# Design review: an antibody Fv against a Halalkalicoccus TrmB domain protein

The target was the transcription regulator TrmB N-terminal domain-containing protein from Halalkalicoccus.

Target sequence: MSATTLTHDRTELPTEIESTGSKLVYLYLHTAGEATIEELQSSLGMKQLALFPVLDTLSSEGFVDRDGETYTLTA

Starting Fv, numbered sequentially along each chain: VH: EVQLVESGGGLVQPKGSLKLSCATSGFSFSSGVMHWVRQAPGKDLEWVARILTKRNKFATYYAASVKDRITISRDDSQSMLYLEMNSLRSEDTAMYYCVRQDFTDNGILFDFWGQGTTLTVSS VL: EIQMTQTTSSLSASLGDRVTISCRASQDIGIRLNWYQQQPDGAVKLLIYYAQTLHSGVPSRFSGSGSGTDYSLTITNLEQEDIATYFCQQLISDPITFGGGTKLEIK

Computed backbone of the complex, before any changes:
Amino acid sequence: MSATTLTHDRTELPTEIESTGSKLVYLYLHTAGEATIEELQSSLGMKQLALFPVLDTLSSEGFVDRDGETYTLTA
Amino acid sequence: EVQLVESGGGLVQPKGSLKLSCATSGFSFSSGVMHWVRQAPGKDLEWVARILTKRNKFATYYAASVKDRITISRDDSQSMLYLEMNSLRSEDTAMYYCVRQDFTDNGILFDFWGQGTTLTVSS
Amino acid sequence: EIQMTQTTSSLSASLGDRVTISCRASQDIGIRLNWYQQQPDGAVKLLIYYAQTLHSGVPSRFSGSGSGTDYSLTITNLEQEDIATYFCQQLISDPITFGGGTKLEIK
Repeated sequence: MSATTLTHDRTELPTEIESTGSKLVYLYLHTAGEATIEELQSSLGMKQLALFPVLDTLSSEGFVDRDGETYTLTA
Repeated sequence: EVQLVESGGGLVQPKGSLKLSCATSGFSFSSGVMHWVRQAPGKDLEWVARILTKRNKFATYYAASVKDRITISRDDSQSMLYLEMNSLRSEDTAMYYCVRQDFTDNGILFDFWGQGTTLTVSS
Repeated sequence: EIQMTQTTSSLSASLGDRVTISCRASQDIGIRLNWYQQQPDGAVKLLIYYAQTLHSGVPSRFSGSGSGTDYSLTITNLEQEDIATYFCQQLISDPITFGGGTKLEIK
């Protein structure tokens, strides 16, 4: 079993991320490394109406990158 | 009250250049993404360009139809958005709207639009 | 590029009527769709975002519905101020694209 939690330090939320939903998605991606829309929905219990505005806000503000249906934190 | 006021439109010759301006007030201009959207007479709205915030190094994105001829820029100290257009063609004739993207956590919303400024490229 | 189609370009109705304006996307856009009102003078306002959420200050007689590729804007109890052109917009990918608009006239 490989160690997959390689970047564990400094999990400070950017102060610009204000809503609870945005914080939750950001922290989930930080821990998981990446996630699909389906994984975010099932893991966080968020329906599309709640999830998509959050993802779109985070993406448009430069906090996450989207590749198809997969999201990662911006480097 | 949020205000966006475009200026700099007018009549230009083909292959000419023009710089559009948008003066904004009533909101934190530096906090959000800004867009230009145009509408040719009798045609659909067409997204032209957007420019991100300082945190994102003012990254810019363009519609393919205008790439390499148009430059979007912003001056956060003056709360101004600009669109510099070169090598103008007749298909660039349109009403040009300055558009604010909402910068709260509600998603990608074009929640405030200016009244527009008209660019006419003579044929 | 995602094409947004509003097959009805013009629509006439009476004051007090209920109308429905349709918008179809060329692929599934997962409720990432906004509706805008363009007044005759050119002024544009956001009405509805993410298919069904009413923007602040928009009268409750406006509503949105739909999913996947098929979306609708419904206006009840039409008023004179509703004379406008209505556009849908997809939010899922660049380039951002708009529907061709539906011009609403009141007879």

All structures and binding outcomes here were predicted by computation, not measured.

## 1. Heavy 56, light 31 and light 52

The first step combined heavy p.Asn56Arg with light p.Ile31Tyr and p.Gln52Trp. Heavy Asn56 had hydrogen-bonded to the backbone of target Glu61, light Ile31 had rested against target Gln48, Leu49 and Phe52, and light Gln52 against that same leucine.

Predicted binding after these mutations: reduced, so the starting design remained the current lead. The arginine reached target Gly62 and Phe63 and the tryptophan stayed on Leu49, but light Tyr31 found no stable contact and light Tyr50 left target Phe52. Lost hydrophobic packing was a plausible cause, though no mutation was isolated.

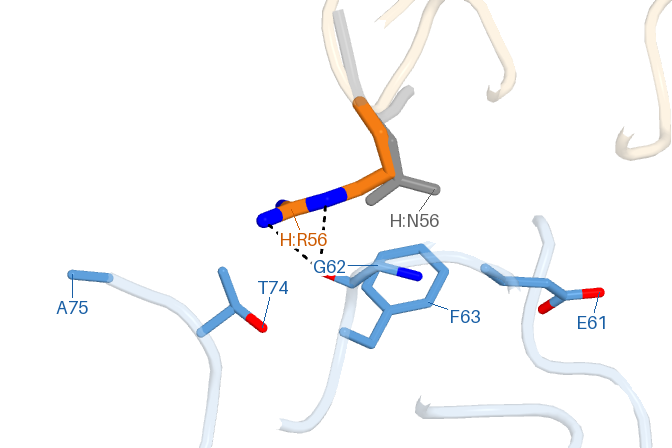
Heavy p.Asn56Arg near target Glu61, Gly62 and Phe63, with the old binder overlaid on the new pose (old side chain gray, new orange, target residues blue). The close-ups each come from a single predicted structure, whose polar contacts are dashed; the description keeps to bonds found in a majority of the models.

## 2. Light 32

Light p.Arg32Lys replaced an arginine that lay against target Phe52, formed a salt bridge with Asp56 and hydrogen-bonded to Tyr71, close to the like-charged Arg66.

With lysine swapped in, the Fv ended up a weaker predicted binder than the current lead. The salt bridge and Phe52 contact survived, but the Tyr71 bond disappeared and light Ile31 lost target Gln48. Charge alone seemed insufficient; arginine's longer reach and flat tip may have fitted better.

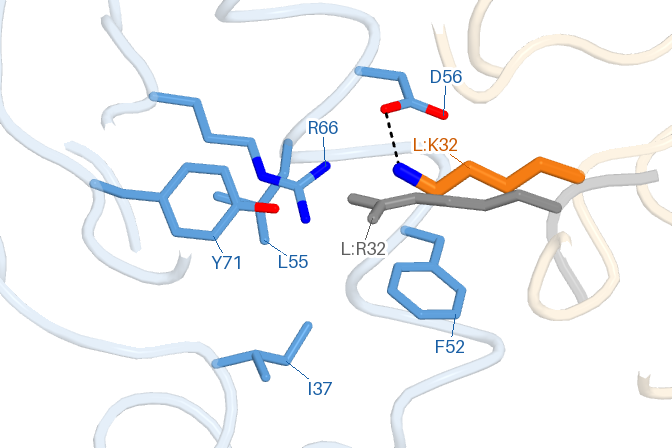
Light p.Arg32Lys among target Phe52, Asp56, Arg66 and Tyr71.

## 3. Heavy 52

Heavy p.Leu52Lys changed a CDR-H2 residue that only grazed target Ser60.

Carrying it, the binder was predicted to bind better than the current lead, and took its place. The lysine merely brushed target Ser59 and Ser60, so contacts did not explain the gain. A positive, flexible side chain may have suited this polar, acidic stretch of helix.

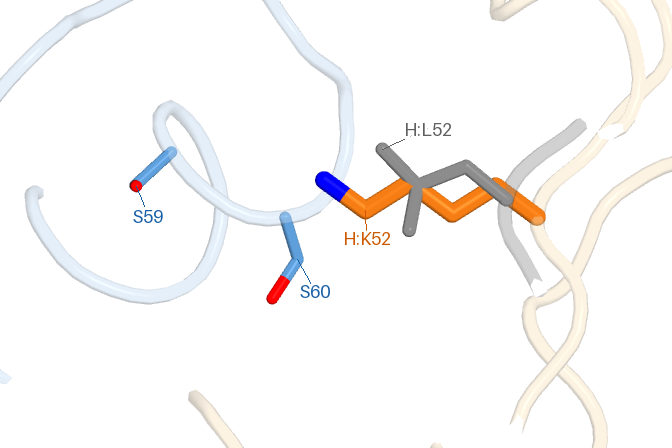
Heavy p.Leu52Lys beside target Ser59 and Ser60.

## 4. Heavy 55, heavy 108 and light 50

Heavy p.Arg55Gln and p.Ile108Arg came with light p.Tyr50Trp. Heavy Arg55 had contacted target Glu16, Phe63 and the Glu61 backbone, and heavy Ile108 target Asp56. Light Tyr50 had covered target Phe52, Pro53 and Asp56, hydrogen-bonding to the aspartate.

Computed binding after this step: far below the current lead's. The variant could not be placed reliably on the target. Both changes around target Asp56 added bulk and may have crowded it, but their effects were inseparable from the loss of heavy Arg55.

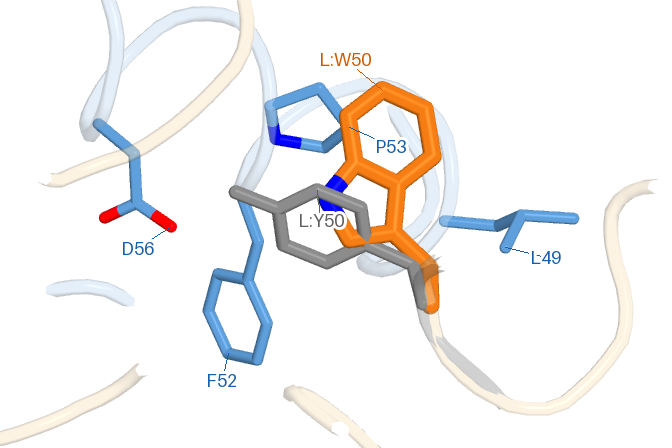
Light p.Tyr50Trp, overlaid on the earlier pose, with target Phe52, Pro53 and Asp56.

## 5. Light 32

Light p.Arg32Tyr put an aromatic ring in place of the CDR-L1 arginine that engaged target Phe52, Asp56 and Tyr71.

The swap left a much weaker predicted binder than the current lead. No dependable binding arrangement emerged. Unlike lysine, tyrosine could not form a salt bridge with target Asp56, which may explain the heavier penalty.

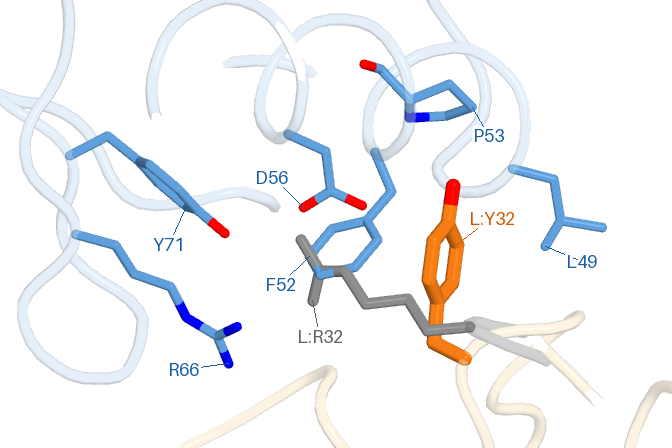
Light p.Arg32Tyr with target Phe52, Asp56, Arg66 and Tyr71.

## 6. Heavy 52, 103 and 105

This step made heavy p.Lys52Arg, p.Phe103Glu and p.Asp105Glu. The lysine had skimmed target Ser59 and Ser60, and the phenylalanine target Glu61. The aspartate had bonded to the target's Ser19 backbone and touched Thr57, close to Glu18 and Glu61.

With these mutations, the binder was expected to bind far worse than the current lead. Its position was uncertain. Extra negative charge near the target's glutamates may have been repelled, and lengthening the aspartate could have disturbed its hydrogen bond.

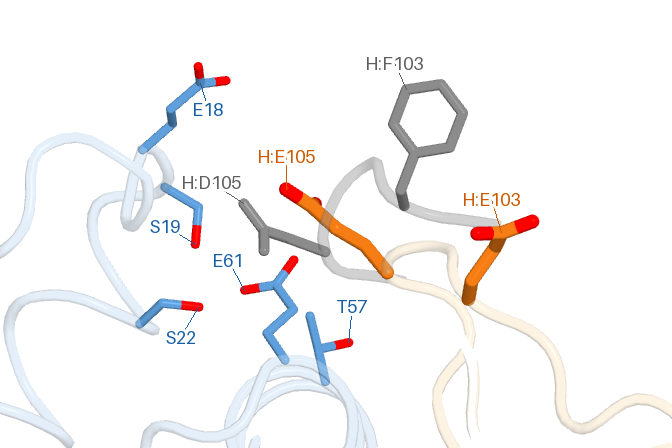
Heavy p.Asp105Glu and p.Phe103Glu near target Glu18, Ser19, Thr57 and Glu61.

## 7. Light 52, 53 and 91

Light p.Gln52Glu, p.Thr53Leu and p.Leu91Thr were made together. In CDR-L2, the glutamine had leaned on target Leu49 while the threonine hardly reached it; the CDR-L3 leucine had grazed target Asp56.

Predicted binding after these mutations: improved, and all three joined heavy Lys52 in the current lead. Light Glu52 and Leu53 both packed against target Leu49, while light Thr91 made no lasting contact. Better burial of the target leucine was a reasonable explanation, though no single mutation could be credited. Heavy Arg55 lost its packing with target Glu16 and light Arg32 its bond to target Tyr71, suggesting that neither contact was essential.

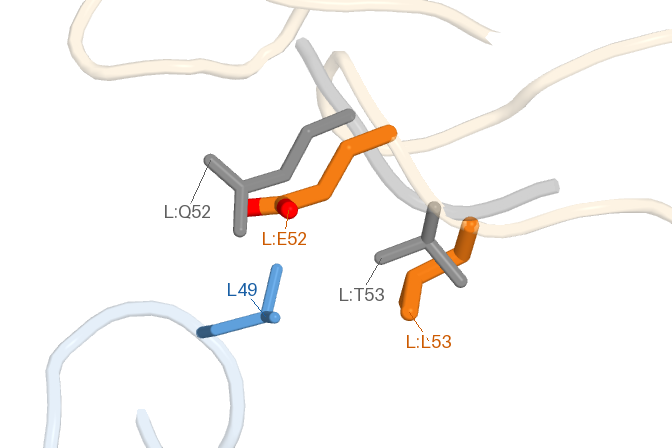
Light p.Gln52Glu and p.Thr53Leu beside target Leu49.

## 8. Heavy 57, heavy 108 and light 31

Heavy p.Lys57Asn and p.Ile108Asp accompanied light p.Ile31Asp. The lysine had no consistent target partner, heavy Ile108 had sat against target Asp56 and Ser60, and light Ile31 against target Leu49 and Phe52.

With these swapped in, the Fv ended up far weaker than the current lead in the predictions. No trustworthy complex resulted. One new carboxylate probably faced an acid and the other a hydrophobic patch, and either could have been costly.

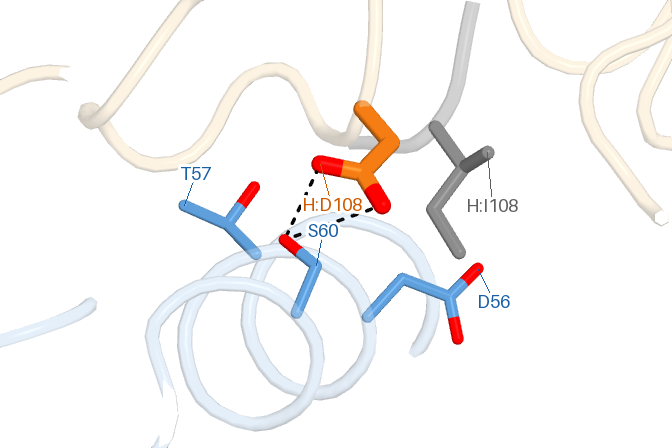
Heavy p.Ile108Asp with target Asp56, Thr57 and Ser60.

## 9. Heavy 55, 56 and 107

The mutations were heavy p.Arg55Tyr, p.Asn56Thr and p.Gly107His. The arginine and asparagine had both bonded to the target's Glu61 backbone, with the arginine also lying on Phe63. The glycine's backbone had bonded to target Thr57.

Carrying all three, the binder was modelled as binding much worse than the current lead. Its contacts could not be assigned. Histidine may have obstructed the close approach that glycine allowed, although the CDR-H2 changes could equally have mattered.

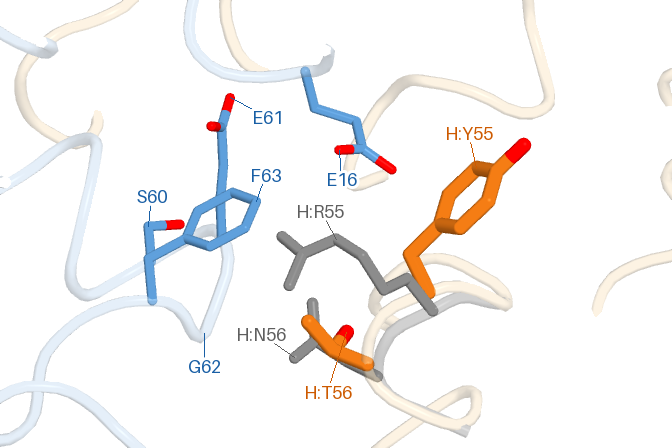
Heavy p.Arg55Tyr and p.Asn56Thr, overlaid on the earlier pose, near target Glu61 and Phe63.

## 10. Heavy 52, heavy 56 and light 32

Heavy p.Lys52Arg and p.Asn56Val were combined with light p.Arg32Asn. In the current lead, heavy Lys52 and Asn56 bonded to the backbones of target Ser60 and Glu61 respectively, and light Arg32 held target Phe52 and Asp56.

Expected binding after this step: greatly reduced. Heavy Arg52 bonded to the backbones of target Ser59 and Ser60, but heavy Val56 only brushed target Gly62, and light Asn32 scarcely reached target Asp56. Light Tyr50 also stopped packing against that aspartate. The missing salt bridge was a likely contributor, consistent with step 5.

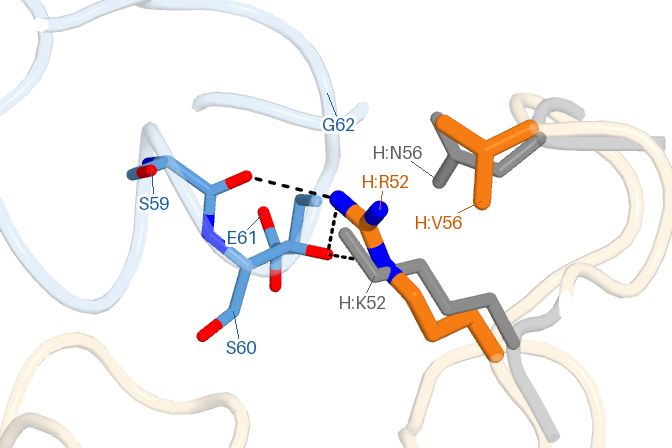
Heavy p.Lys52Arg and p.Asn56Val along target Ser59 to Gly62.

## 11. Heavy 101

Heavy p.Gln101Tyr replaced a CDR-H3 glutamine that hydrogen-bonded to target Ser60.

Swapping in tyrosine gave a far weaker predicted binder than the current lead. The bond persisted, heavy Arg55 regained target Glu16 and the heavy Thr104 backbone bonded to target Thr57, while heavy Asp105 lost its packing against target Ser19. These changes hardly explained so large a drop, though the ring may have displaced the loop.

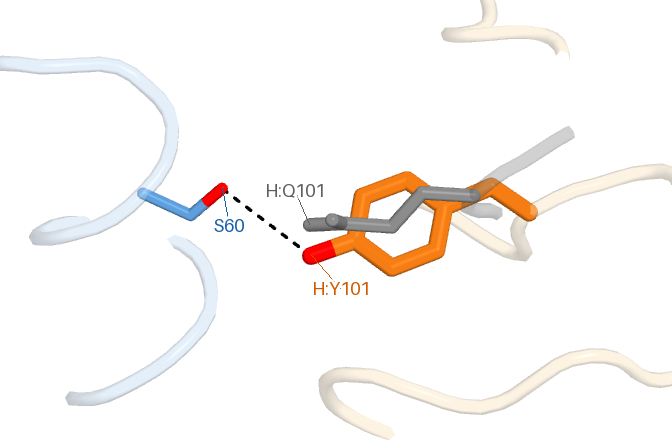
Heavy p.Gln101Tyr beside target Ser60.

## 12. Heavy 107, light 31 and light 50

Heavy p.Gly107Ser came with light p.Ile31Asn and p.Tyr50Trp. The glycine had bonded to target Thr57, the isoleucine had met target Leu49 and Phe52, and the tyrosine had spanned target Phe52, Pro53 and Asp56.

Bearing these mutations, the binder was predicted to bind far worse than the current lead. It had no convincing placement. As in step 4, tryptophan may have fitted poorly, while asparagine offered the hydrophobic patch less than isoleucine had.

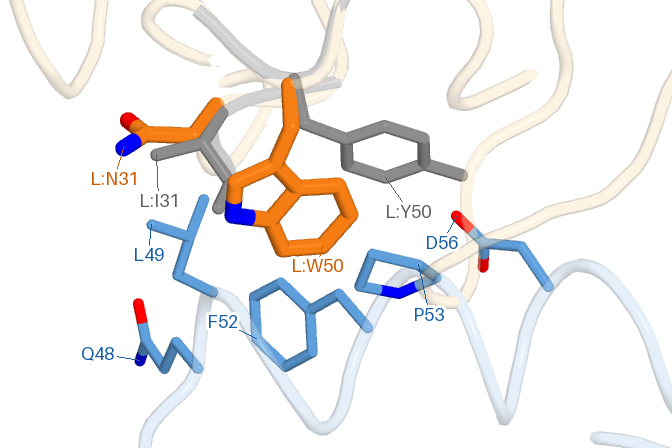
Light p.Tyr50Trp and p.Ile31Asn, overlaid on the earlier pose, with target Leu49, Phe52, Pro53 and Asp56.

## 13. Heavy 55, 103 and 107

Heavy p.Arg55Tyr, p.Phe103Leu and p.Gly107Ile altered the arginine on target Glu61 and Phe63, the phenylalanine grazing target Glu61, and the glycine bonded to target Thr57.

Modelled binding after these mutations: sharply reduced from the current lead's. The interface was left unresolved. A branched side chain may not have fitted where glycine sat, but the arginine was again removed alongside it.

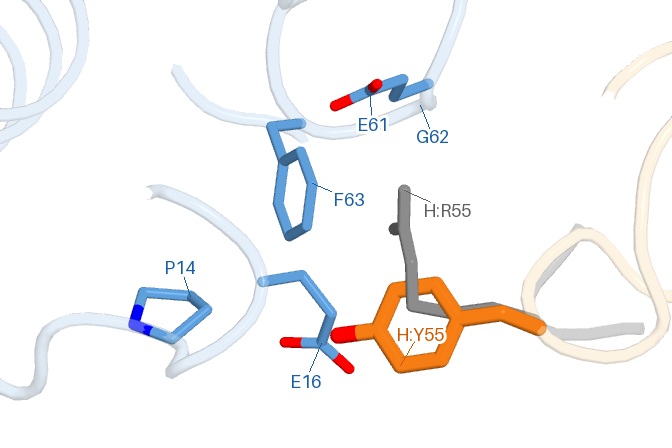
Heavy p.Arg55Tyr, overlaid on the earlier pose, near target Glu16, Glu61 and Phe63.

## 14. Light 32, 50 and 53

This step made light p.Arg32Lys, p.Tyr50Asp and p.Leu53Ile. The arginine and tyrosine had shared target Phe52 and Asp56, and the leucine had covered target Leu49.

After the swaps, the Fv ended up a much weaker computed binder than the current lead. No reliable geometry was found. The lysine had already been unfavorable alone, and placing an acid beside target Asp56 probably compounded the loss.

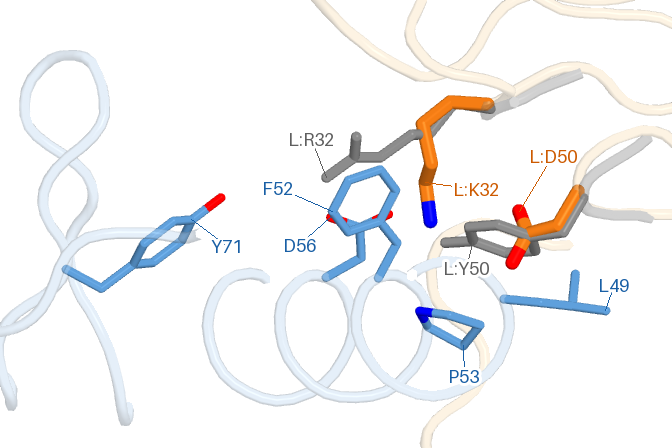
Light p.Arg32Lys and p.Tyr50Asp, overlaid on the earlier pose, with target Phe52, Pro53 and Asp56.

## 15. Heavy 55, heavy 103 and light 50

Heavy p.Arg55Trp and p.Phe103Leu accompanied light p.Tyr50Asp. The arginine had engaged target Glu61 and Phe63, the phenylalanine had just reached that glutamate, and the tyrosine had lain across target Phe52, Pro53 and Asp56.

Carrying this set, the binder was expected to bind much worse than the current lead. Its orientation remained uncertain. The aspartate shared with step 14 was a suspect, though neither step isolated it.

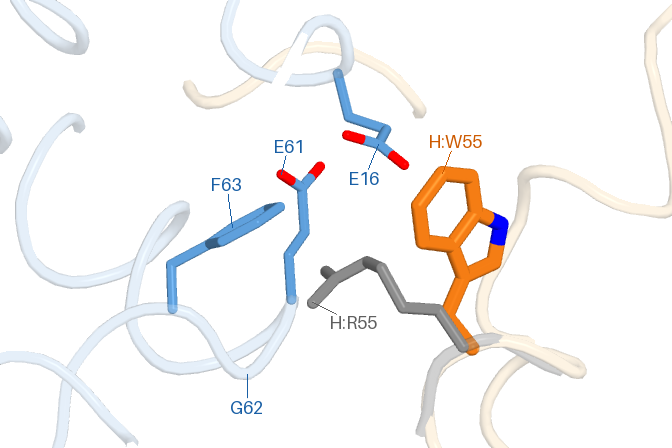
Heavy p.Arg55Trp, overlaid on the earlier pose, near target Glu16, Glu61 and Phe63.

## 16. Light 50

Light p.Tyr50Leu exchanged the ring over target Phe52, Pro53 and Asp56 for an aliphatic side chain.

Predicted binding after this mutation: far below the current lead's. No well-defined complex emerged. Hydrophobicity alone apparently could not replace tyrosine's flat surface and its hydrogen bond to target Asp56.

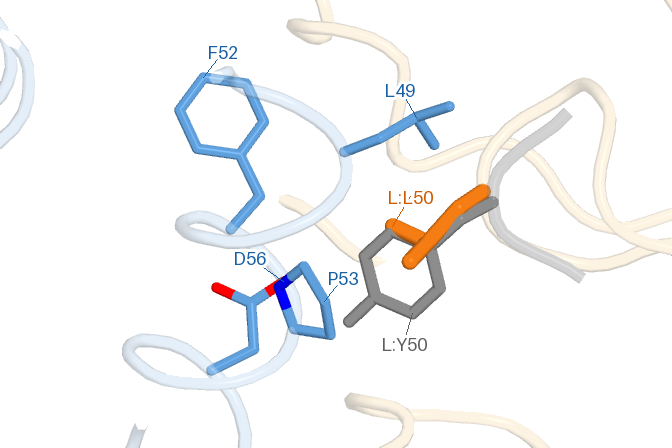
Light p.Tyr50Leu with target Leu49, Phe52, Pro53 and Asp56.

## 17. Light 50

Light p.Tyr50Glu replaced the same tyrosine, the hydrogen-bond partner of target Asp56.

With glutamate swapped in, the Fv became a far weaker predicted binder than the current lead. Its contacts could not be determined. Glutamate lacked both ring and hydroxyl, and probably repelled the target aspartate as well.

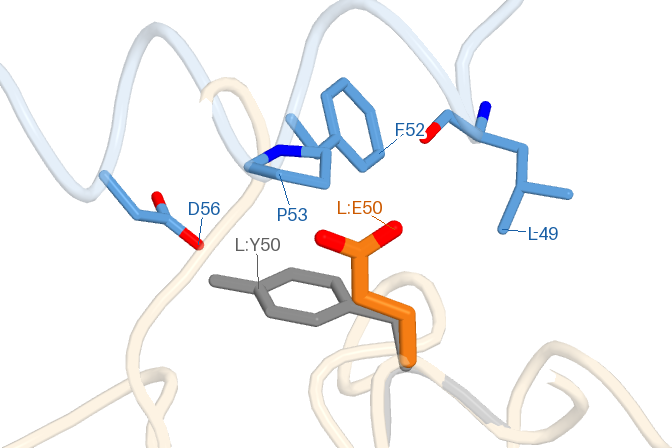
Light p.Tyr50Glu, overlaid on the earlier pose, with target Phe52, Pro53 and Asp56.

## 18. Heavy 103

Heavy p.Phe103Ile changed the CDR-H3 residue that lightly touched target Glu61.

Carrying it, the binder was predicted to bind about like the current lead, and the mutation was not kept. The isoleucine made no persistent contact, while heavy Arg55 regained target Glu16. The position seemed peripheral, suggesting that the other mutations drove the losses in steps 13 and 15.

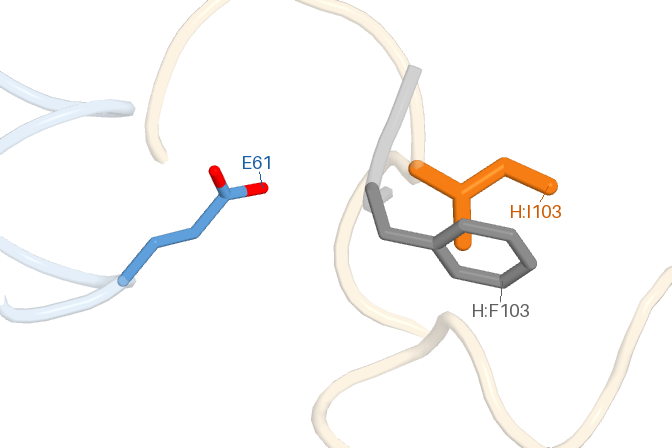
Heavy p.Phe103Ile near target Glu61.

## The resulting design and what the predictions favored

The best design came from step 7 and carried heavy p.Leu52Lys with light p.Gln52Glu, p.Thr53Leu and p.Leu91Thr. Its predicted binding was far better than the starting design's, with moderate confidence in the modelled interface.

Final sequence: VH: EVQLVESGGGLVQPKGSLKLSCATSGFSFSSGVMHWVRQAPGKDLEWVARIKTKRNKFATYYAASVKDRITISRDDSQSMLYLEMNSLRSEDTAMYYCVRQDFTDNGILFDFWGQGTTLTVSS VL: EIQMTQTTSSLSASLGDRVTISCRASQDIGIRLNWYQQQPDGAVKLLIYYAELLHSGVPSRFSGSGSGTDYSLTITNLEQEDIATYFCQQTISDPITFGGGTKLEIK

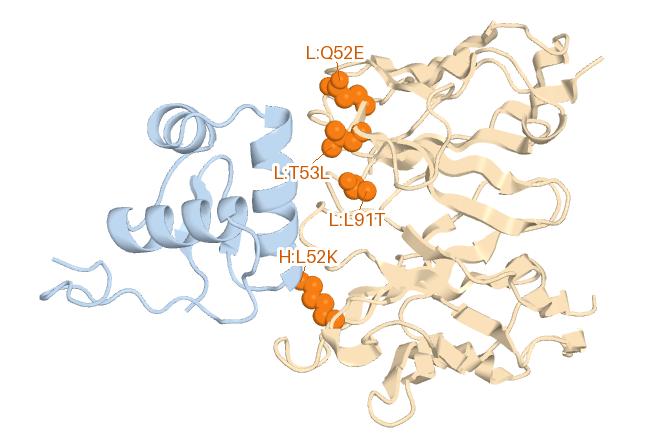
The whole final complex, with the target pale blue, the binder pale orange and side chains that differ from the start as orange spheres.

The clearest preferences lay around target Phe52 and Asp56. There the predictions favored light Tyr50, with its ring and hydrogen-bond donor, and light Arg32, whose role even lysine did not fully reproduce. Nearby, they favored a design with hydrophobic light Ile31 and Leu53 on target Leu49, flanked by light Glu52.

On the heavy chain, the predictions favored Lys52 over leucine and Gln101 over tyrosine beside target Ser60. Heavy Arg55, Asn56 and Asp105 supplied hydrogen bonds to the target backbone, while heavy Gly107 and Ile108 fitted against the helix. These five were changed only in combinations, so their individual requirements remained less certain. Heavy 103 tolerated isoleucine without benefit.

The predictions argued against replacing light Tyr50 or Arg32, or putting a bulky ring at heavy 101. More tentatively, they disfavored a side chain at heavy 107, polar residues at light 31, and new acids facing target Asp56 or Glu61.